A tyrosine on a loop near the N-terminus of the target, a BrnT family toxin, marks a binding site that also takes in several phenylalanines, a proline and an isoleucine. The binder is a helical minibinder of 92 residues. All structures and outcomes here are computed, and none has been tested experimentally.

Target sequence: MKVETTLYGIRFEWDSEKAATNLRKHGVSFEIAREAFFDPFVRVVEASGENEARDALIGMTREGRLLFVVHIEHTDEIFRLISARPATVAERRLYEDG

Starting binder sequence: MSELEREYEETAEKLKIVFLTELKVMAKIGGGKLRKKVKPYVEKVKKMSPEEAVEYLEELAKEVEDPVIKLFFTHKALLIKAQDLHEKIKRQ

Predicted structure:
């Protein structure tokens, strides 16, 4: 089932079952993952490999959790969340060093 | 629509444009150099009320010539304002 939501005027969507699986697996809700997008120090990385439609970002939530968030930007300016998890040590290093 | 909700919607509309621009800039240049340049201002803003922070950041954006830093201050001001309004609406 598709969830559509808006935070600070930006549109986000996701599959509700994927969100539930992500929460069980990683301890991260997609509601919280949206916050990482607004981190002014967000680091955007290419996650495409063979799936070039996907991007990733490394960003801090309001409560100070550093997340790695895989997403797709649609042409109508909607961000579809695919997965979200705590950043690894290497990903935190990339975020901090630029 | 309430006055608070109207103000939130106006702020969110402006934030959307600035947010999308900043994401594209950050994809190109990364955040490490920007972080060092703006850190003192970010630390100062943490000690301010939302209204004080927005005013401070808007004035900084007017003064700064570097377009990346100007974009950062503009974005941060709009974000703080939107976050504050969003919280106030939730508590009505």

Every replacement is in the binder, and residues of the toxin are marked "target". Each mutant is compared with the parent, the best design up to that point.

## Mutant 1

Glutamate in place of Gly32, with lysine in place of Ala82, is expected to reduce affinity greatly. Gly32 grazes target Asp97 and Gly98, and Ala82 rests on target Tyr8. The mutant has no reliable pose, so its contacts cannot be read. Either small position may tolerate a charged side chain poorly.

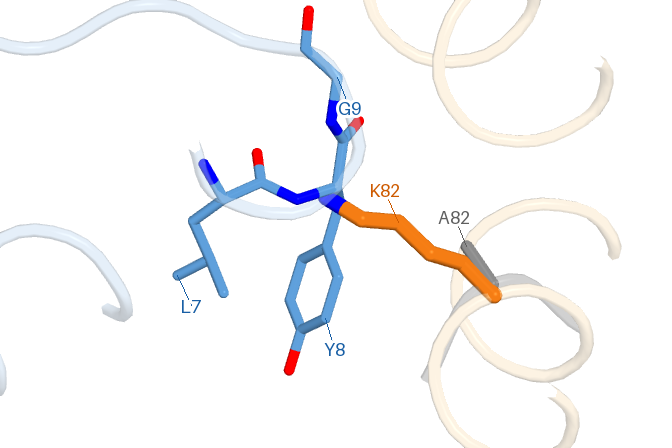
Lysine (orange) in place of Ala82 (gray), with the mutant laid onto the parent's pose beside target Leu7, Tyr8 and Gly9 (blue). Dashes in these pictures mark polar contacts in a single prediction; a bond that most other predictions lack is treated as absent in the text.

## Mutant 2

Glutamate in place of Lys16 and phenylalanine in place of Leu20 are expected to enhance affinity. Position 16 still touches target Ile10 but trades its salt bridge with target Glu77 for a nearby like charge. Phe20 keeps the leucine's contacts with target Glu77 and Phe79 and also reaches Ile10, so wider nonpolar packing may outweigh the repulsion. This mutant becomes the parent.

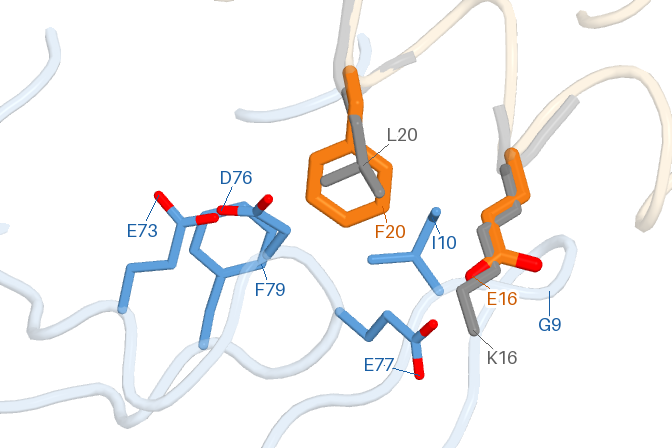
Phenylalanine in place of Leu20 and glutamate in place of Lys16, near target Ile10, Glu77 and Phe79.

## Mutant 3

With glutamine in place of Met26 and tyrosine in place of His75, affinity is expected to rise. Position 26 exchanges packing on target Phe41 for a hydrogen bond to the backbone of target Pro40. Tyr75 touches Pro40, as the histidine does, and adds packing and a backbone hydrogen bond at target Phe38. Either new bond may help, although Leu34 loses target Phe41. Both replacements are carried forward.

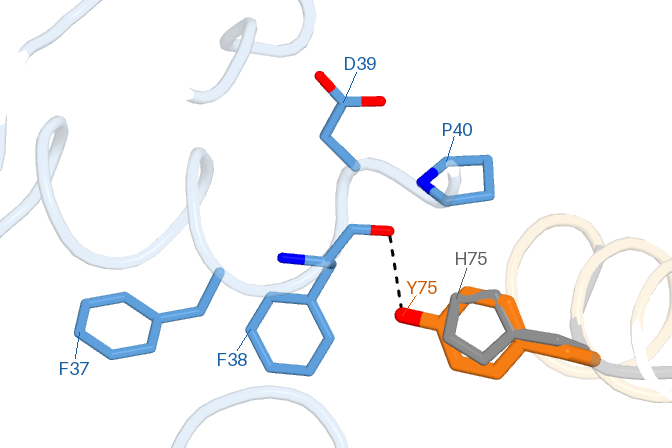
Tyrosine in place of His75, beside target Phe38 and Pro40.

## Mutant 4

Isoleucine in place of Val38 is expected to reduce affinity. Both side chains lie against target Phe41, and Leu23 gains contact with target Val44, so the contacts do not explain the loss. Valine stays.

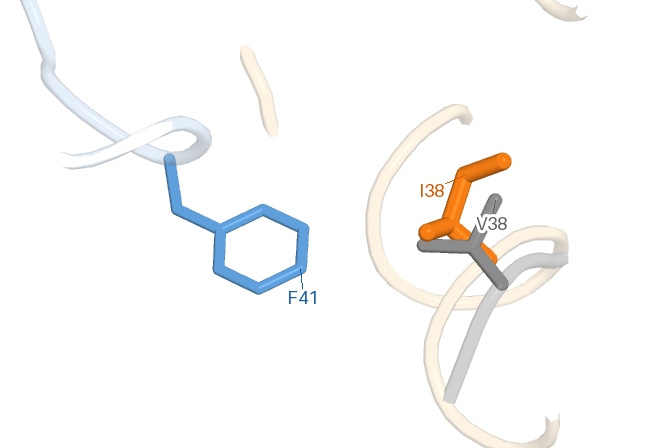
Isoleucine in place of Val38, beside target Phe41.

## Mutant 5

Lower affinity is expected from methionine in place of Leu15 together with valine in place of Phe19. Met15 keeps target Tyr8 and adds Phe38. Val19 retains target Ile10 and Phe38 but loses Phe37 and Phe79, probably leaving this aromatic cluster underfilled. The parent is unchanged.

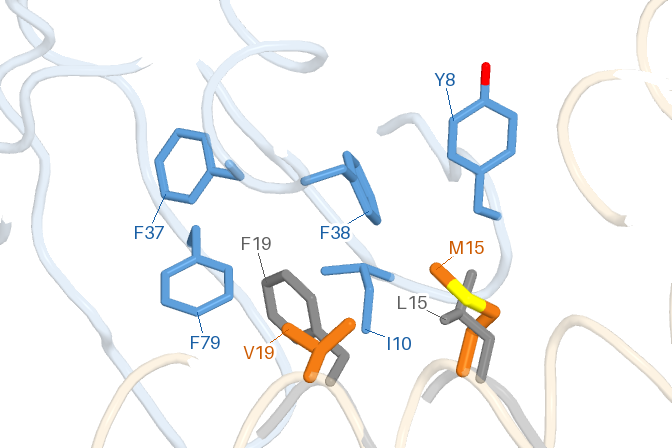
Valine in place of Phe19 and methionine in place of Leu15, with target Tyr8, Ile10, Phe37, Phe38 and Phe79.

## Mutant 6

Aspartate in place of Glu22 and tryptophan in place of Tyr75 are expected to reduce affinity sharply. Position 22 loses its faint contact with target Pro40. Trp75 still covers target Phe38 and Pro40 but lacks the tyrosine's backbone hydrogen bond. Elsewhere, Val38 and Phe72 leave target Phe41, while Arg35 and Lys39 make new contacts with it, suggesting a shifted interface. Neither replacement is kept.

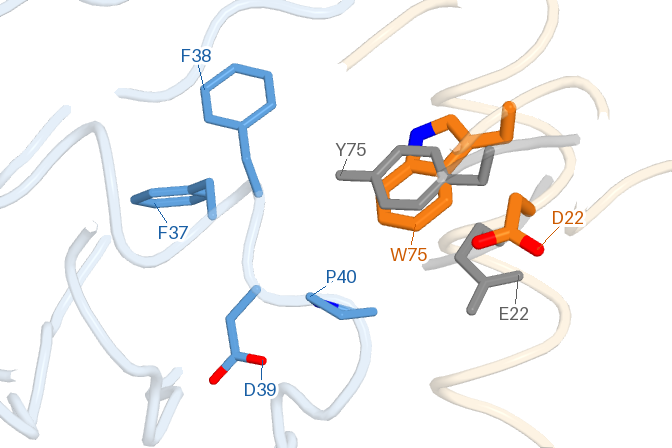
Tryptophan in place of Tyr75 and aspartate in place of Glu22, near target Phe38 and Pro40.

## Mutant 7

Arginine in place of Phe20, paired with lysine in place of His86, is expected to reduce affinity. Arg20 forms a salt bridge with target Glu73 and a hydrogen bond to the backbone of target Glu77, but gives up target Ile10 and Phe79. Lys86, like the histidine, touches target Leu7 and Tyr8. The polar gains apparently fail to repay the lost packing, and the parent stands.

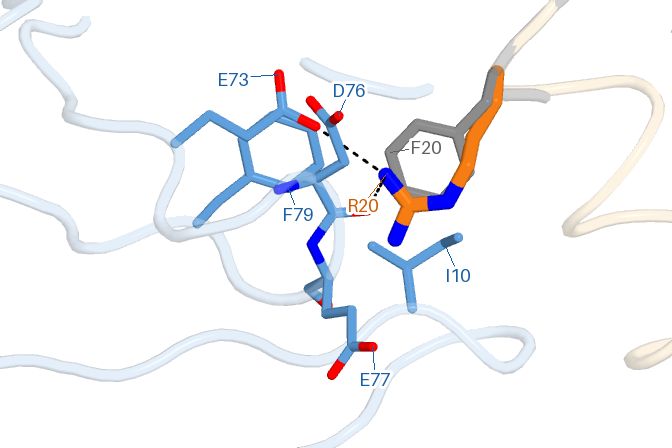
Arginine in place of Phe20, with target Ile10, Glu73, Glu77 and Phe79.

## Mutant 8

Leucine in place of Phe20, a return to the starting residue, lowers the expected affinity. Leu20 loses target Ile10 and Phe79 and only brushes target Glu77, while Leu23 also loses target Phe79. This single replacement isolates the value of Phe20, whose ring probably spans a surface that leucine cannot. Phenylalanine stays.

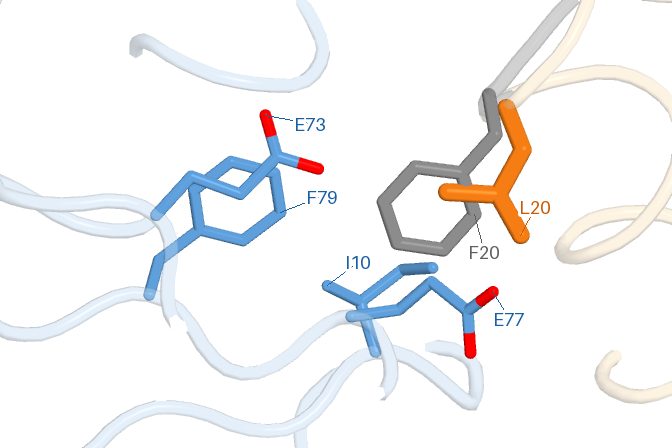
Leucine in place of Phe20, with target Ile10, Glu77 and Phe79.

## Mutant 9

Histidine in place of Glu22 is expected to enhance affinity. Where the glutamate merely grazes target Pro40, His22 packs against it and hydrogen-bonds to its backbone, plausibly because imidazole offers both a flat face and a donor. Gln26 moves its hydrogen bond from target Pro40 to the backbone of target Val42, and Leu79 gains contact with target Pro40. This mutant is the new parent.

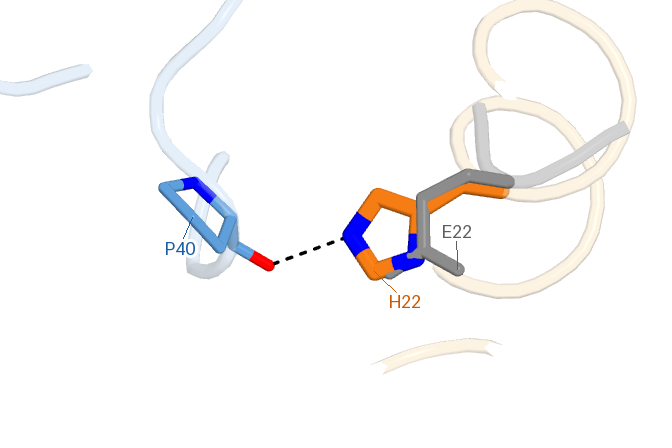
Histidine in place of Glu22, beside target Pro40.

## Mutant 10

Methionine in place of Lys76 leaves the expected affinity essentially unchanged. Both side chains only skim target Pro40, so removing the charge probably matters little. Lysine is retained.

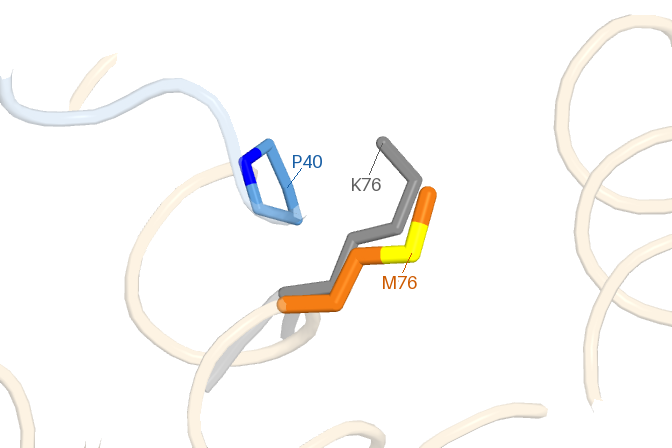
Methionine in place of Lys76, near target Pro40.

## Mutant 11

Affinity is expected to fall with methionine in place of Phe19 and tyrosine in place of Gly30. Met19 reaches the same target residues as the ring, namely Ile10, Phe37, Phe38 and Phe79, but may fit them less snugly. Tyr30 loses the glycine's slight contact with target Arg43 and could strain the binder's loop. Gln26 also stops packing against target Val42. The cause is unresolved, and the parent stays.

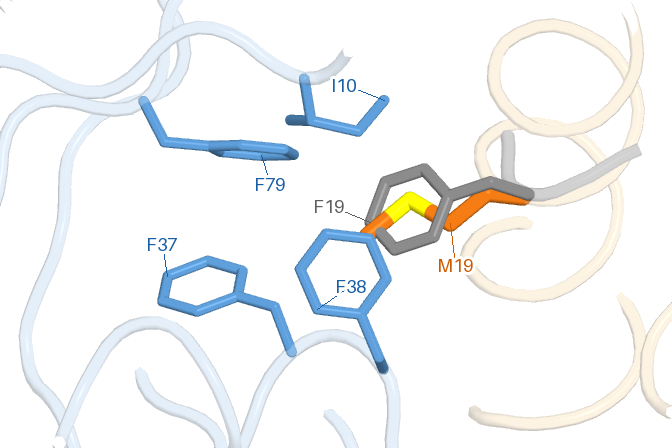
Methionine in place of Phe19, among target Ile10, Phe37, Phe38 and Phe79.

## Mutant 12

Asparagine in place of Glu16 and glycine in place of Tyr75 bring a large expected drop in affinity. Asn16 keeps target Ile10, removes the like charge near target Glu77 and hydrogen-bonds to the backbone of target Gly9. Gly75, however, loses all steady contact with target Phe38 and Pro40, and Leu79 also leaves Pro40. The missing ring is the likelier cause, particularly as glycine tends to destabilize helices. The mutant is set aside.

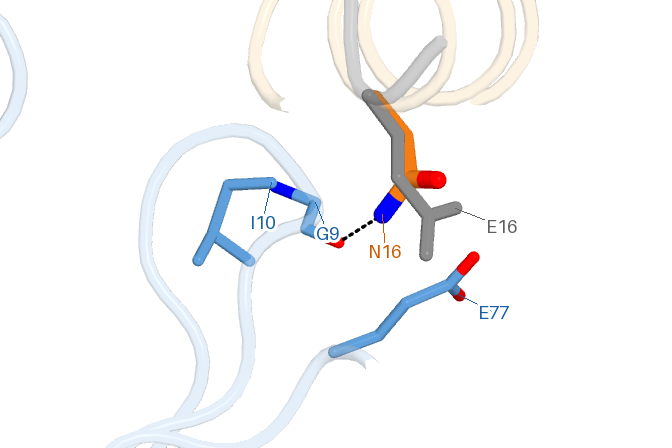
Asparagine in place of Glu16, with target Gly9, Ile10 and Glu77.

## Mutant 13

Isoleucine in place of Gln83 makes no appreciable difference to expected affinity. Both residues lie against target Tyr8 and Arg62, which suggests that the amide is dispensable. The parent keeps glutamine.

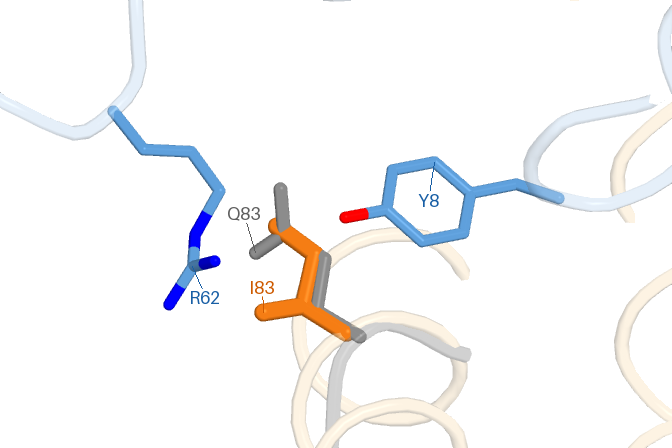
Isoleucine in place of Gln83, with target Tyr8 and Arg62.

## Mutant 14

With arginine in place of Gln26 and lysine in place of His86, affinity is expected to hold steady. Arg26 touches target Val42 without the glutamine's backbone hydrogen bond, Lys86 preserves contact with target Leu7 and Tyr8, and Leu34 regains target Phe41. The tolerance of Lys86 here points toward Arg20 as the liability in mutant 7. Neither replacement is adopted.

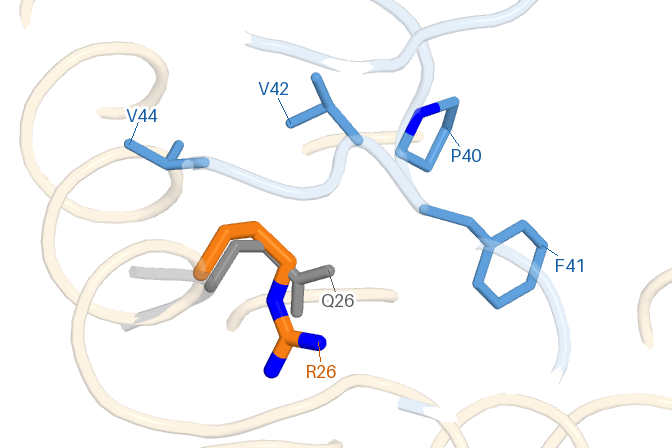
Arginine in place of Gln26, near target Pro40, Phe41, Val42 and Val44.

## Mutant 15

Arginine in place of Gly30 and valine in place of Ala82 are expected to leave affinity about level. Position 30 exchanges a marginal contact with target Arg43 for packing on target Gly98, and Val82 stays on target Tyr8. Leu15 gains target Phe38, perhaps offsetting the loss of the Gln26 hydrogen bond and of the contact between His86 and target Leu7. The parent is retained.

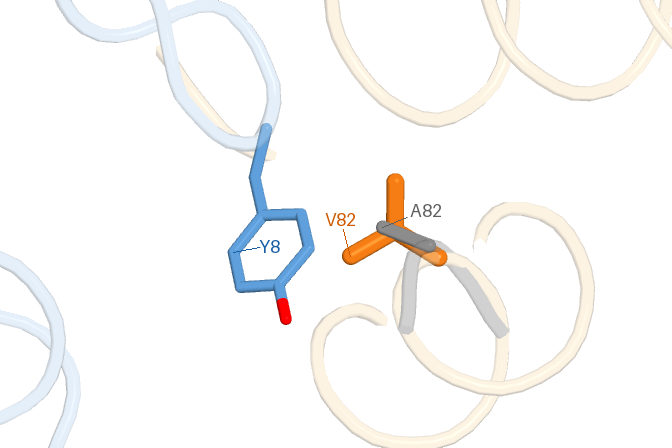
Valine in place of Ala82, beside target Tyr8.

## Mutant 16

A steep reduction in affinity is expected from arginine in place of Tyr75 with aspartate in place of Ala82. Arg75 reproduces the tyrosine's contacts with target Phe38 and Pro40, including the hydrogen bond, and Asp82 still touches target Tyr8. However, the binder's own Tyr8 loses its packing and backbone hydrogen bond with target Tyr8, despite gains elsewhere by Lys24 and Ala27. A charge at position 82 may disturb this region, as mutant 1 also hints, but neither mutant isolates it. Both replacements are dropped.

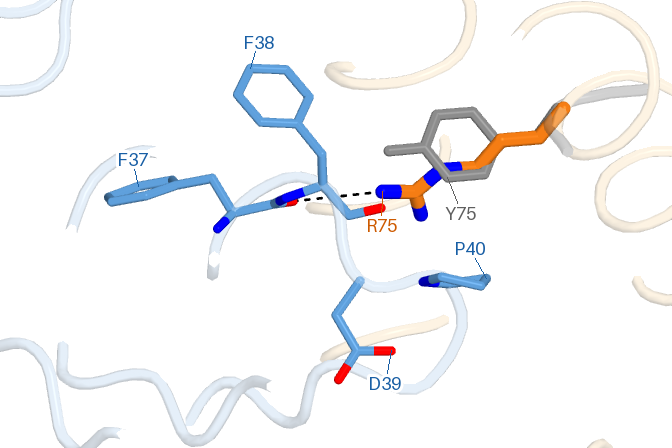
Arginine in place of Tyr75, beside target Phe38 and Pro40.

## Mutant 17

Leucine in place of Ala82 and glycine in place of Glu87 have little net effect on expected affinity. Leu82 remains on target Tyr8, although the binder's Tyr8 and Leu15 no longer pack against it. Gly87 forfeits the salt bridge to target Arg62, which therefore appears inessential. The parent is unchanged.

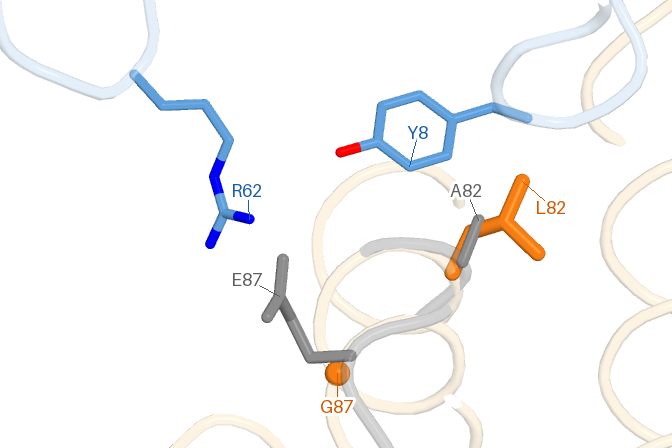
Leucine in place of Ala82 and glycine in place of Glu87, with target Tyr8 and Arg62.

## Final design and target preferences

Mutant 9 is the best design overall, with a confidently modelled interface and a predicted affinity far above that of the starting binder. It carries Glu16, Phe20, His22, Gln26 and Tyr75.

Final binder sequence: MSELEREYEETAEKLEIVFFTHLKVQAKIGGGKLRKKVKPYVEKVKKMSPEEAVEYLEELAKEVEDPVIKLFFTYKALLIKAQDLHEKIKRQ

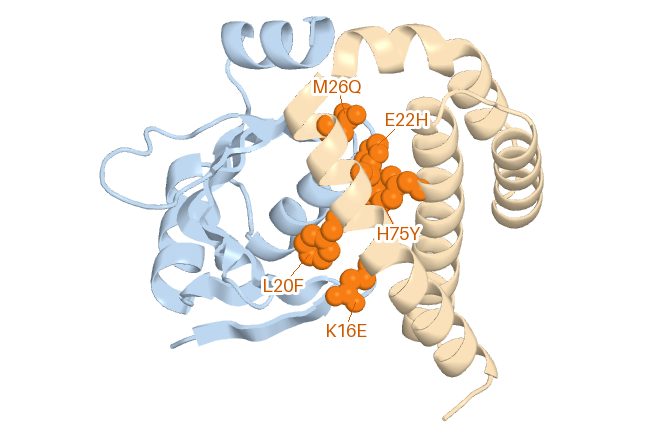
The final complex, with the target in pale blue, the binder in pale orange and the side chains that differ from the start as orange spheres.

The predictions favor phenylalanine at binder positions 19 and 20, covering target Ile10, Phe37, Phe38 and Phe79. Along the stretch from target Phe38 to Val42, they favor rings that both pack and hydrogen-bond to the backbone, namely His22 and Tyr75, with valine preferred to isoleucine at position 38. The evidence is most direct for Phe20, His22 and Val38, each tested alone. Beside target Tyr8, position 82 appears to accept nonpolar side chains from alanine to leucine, while positions 26, 76, 83, 86 and 87 allow some variation.

The predictions disfavor smaller or more flexible side chains at positions 19 and 20, even in exchange for a salt bridge. Replacing Tyr75 or placing a charge at position 82 also looks best avoided, although both warnings rest on double mutants.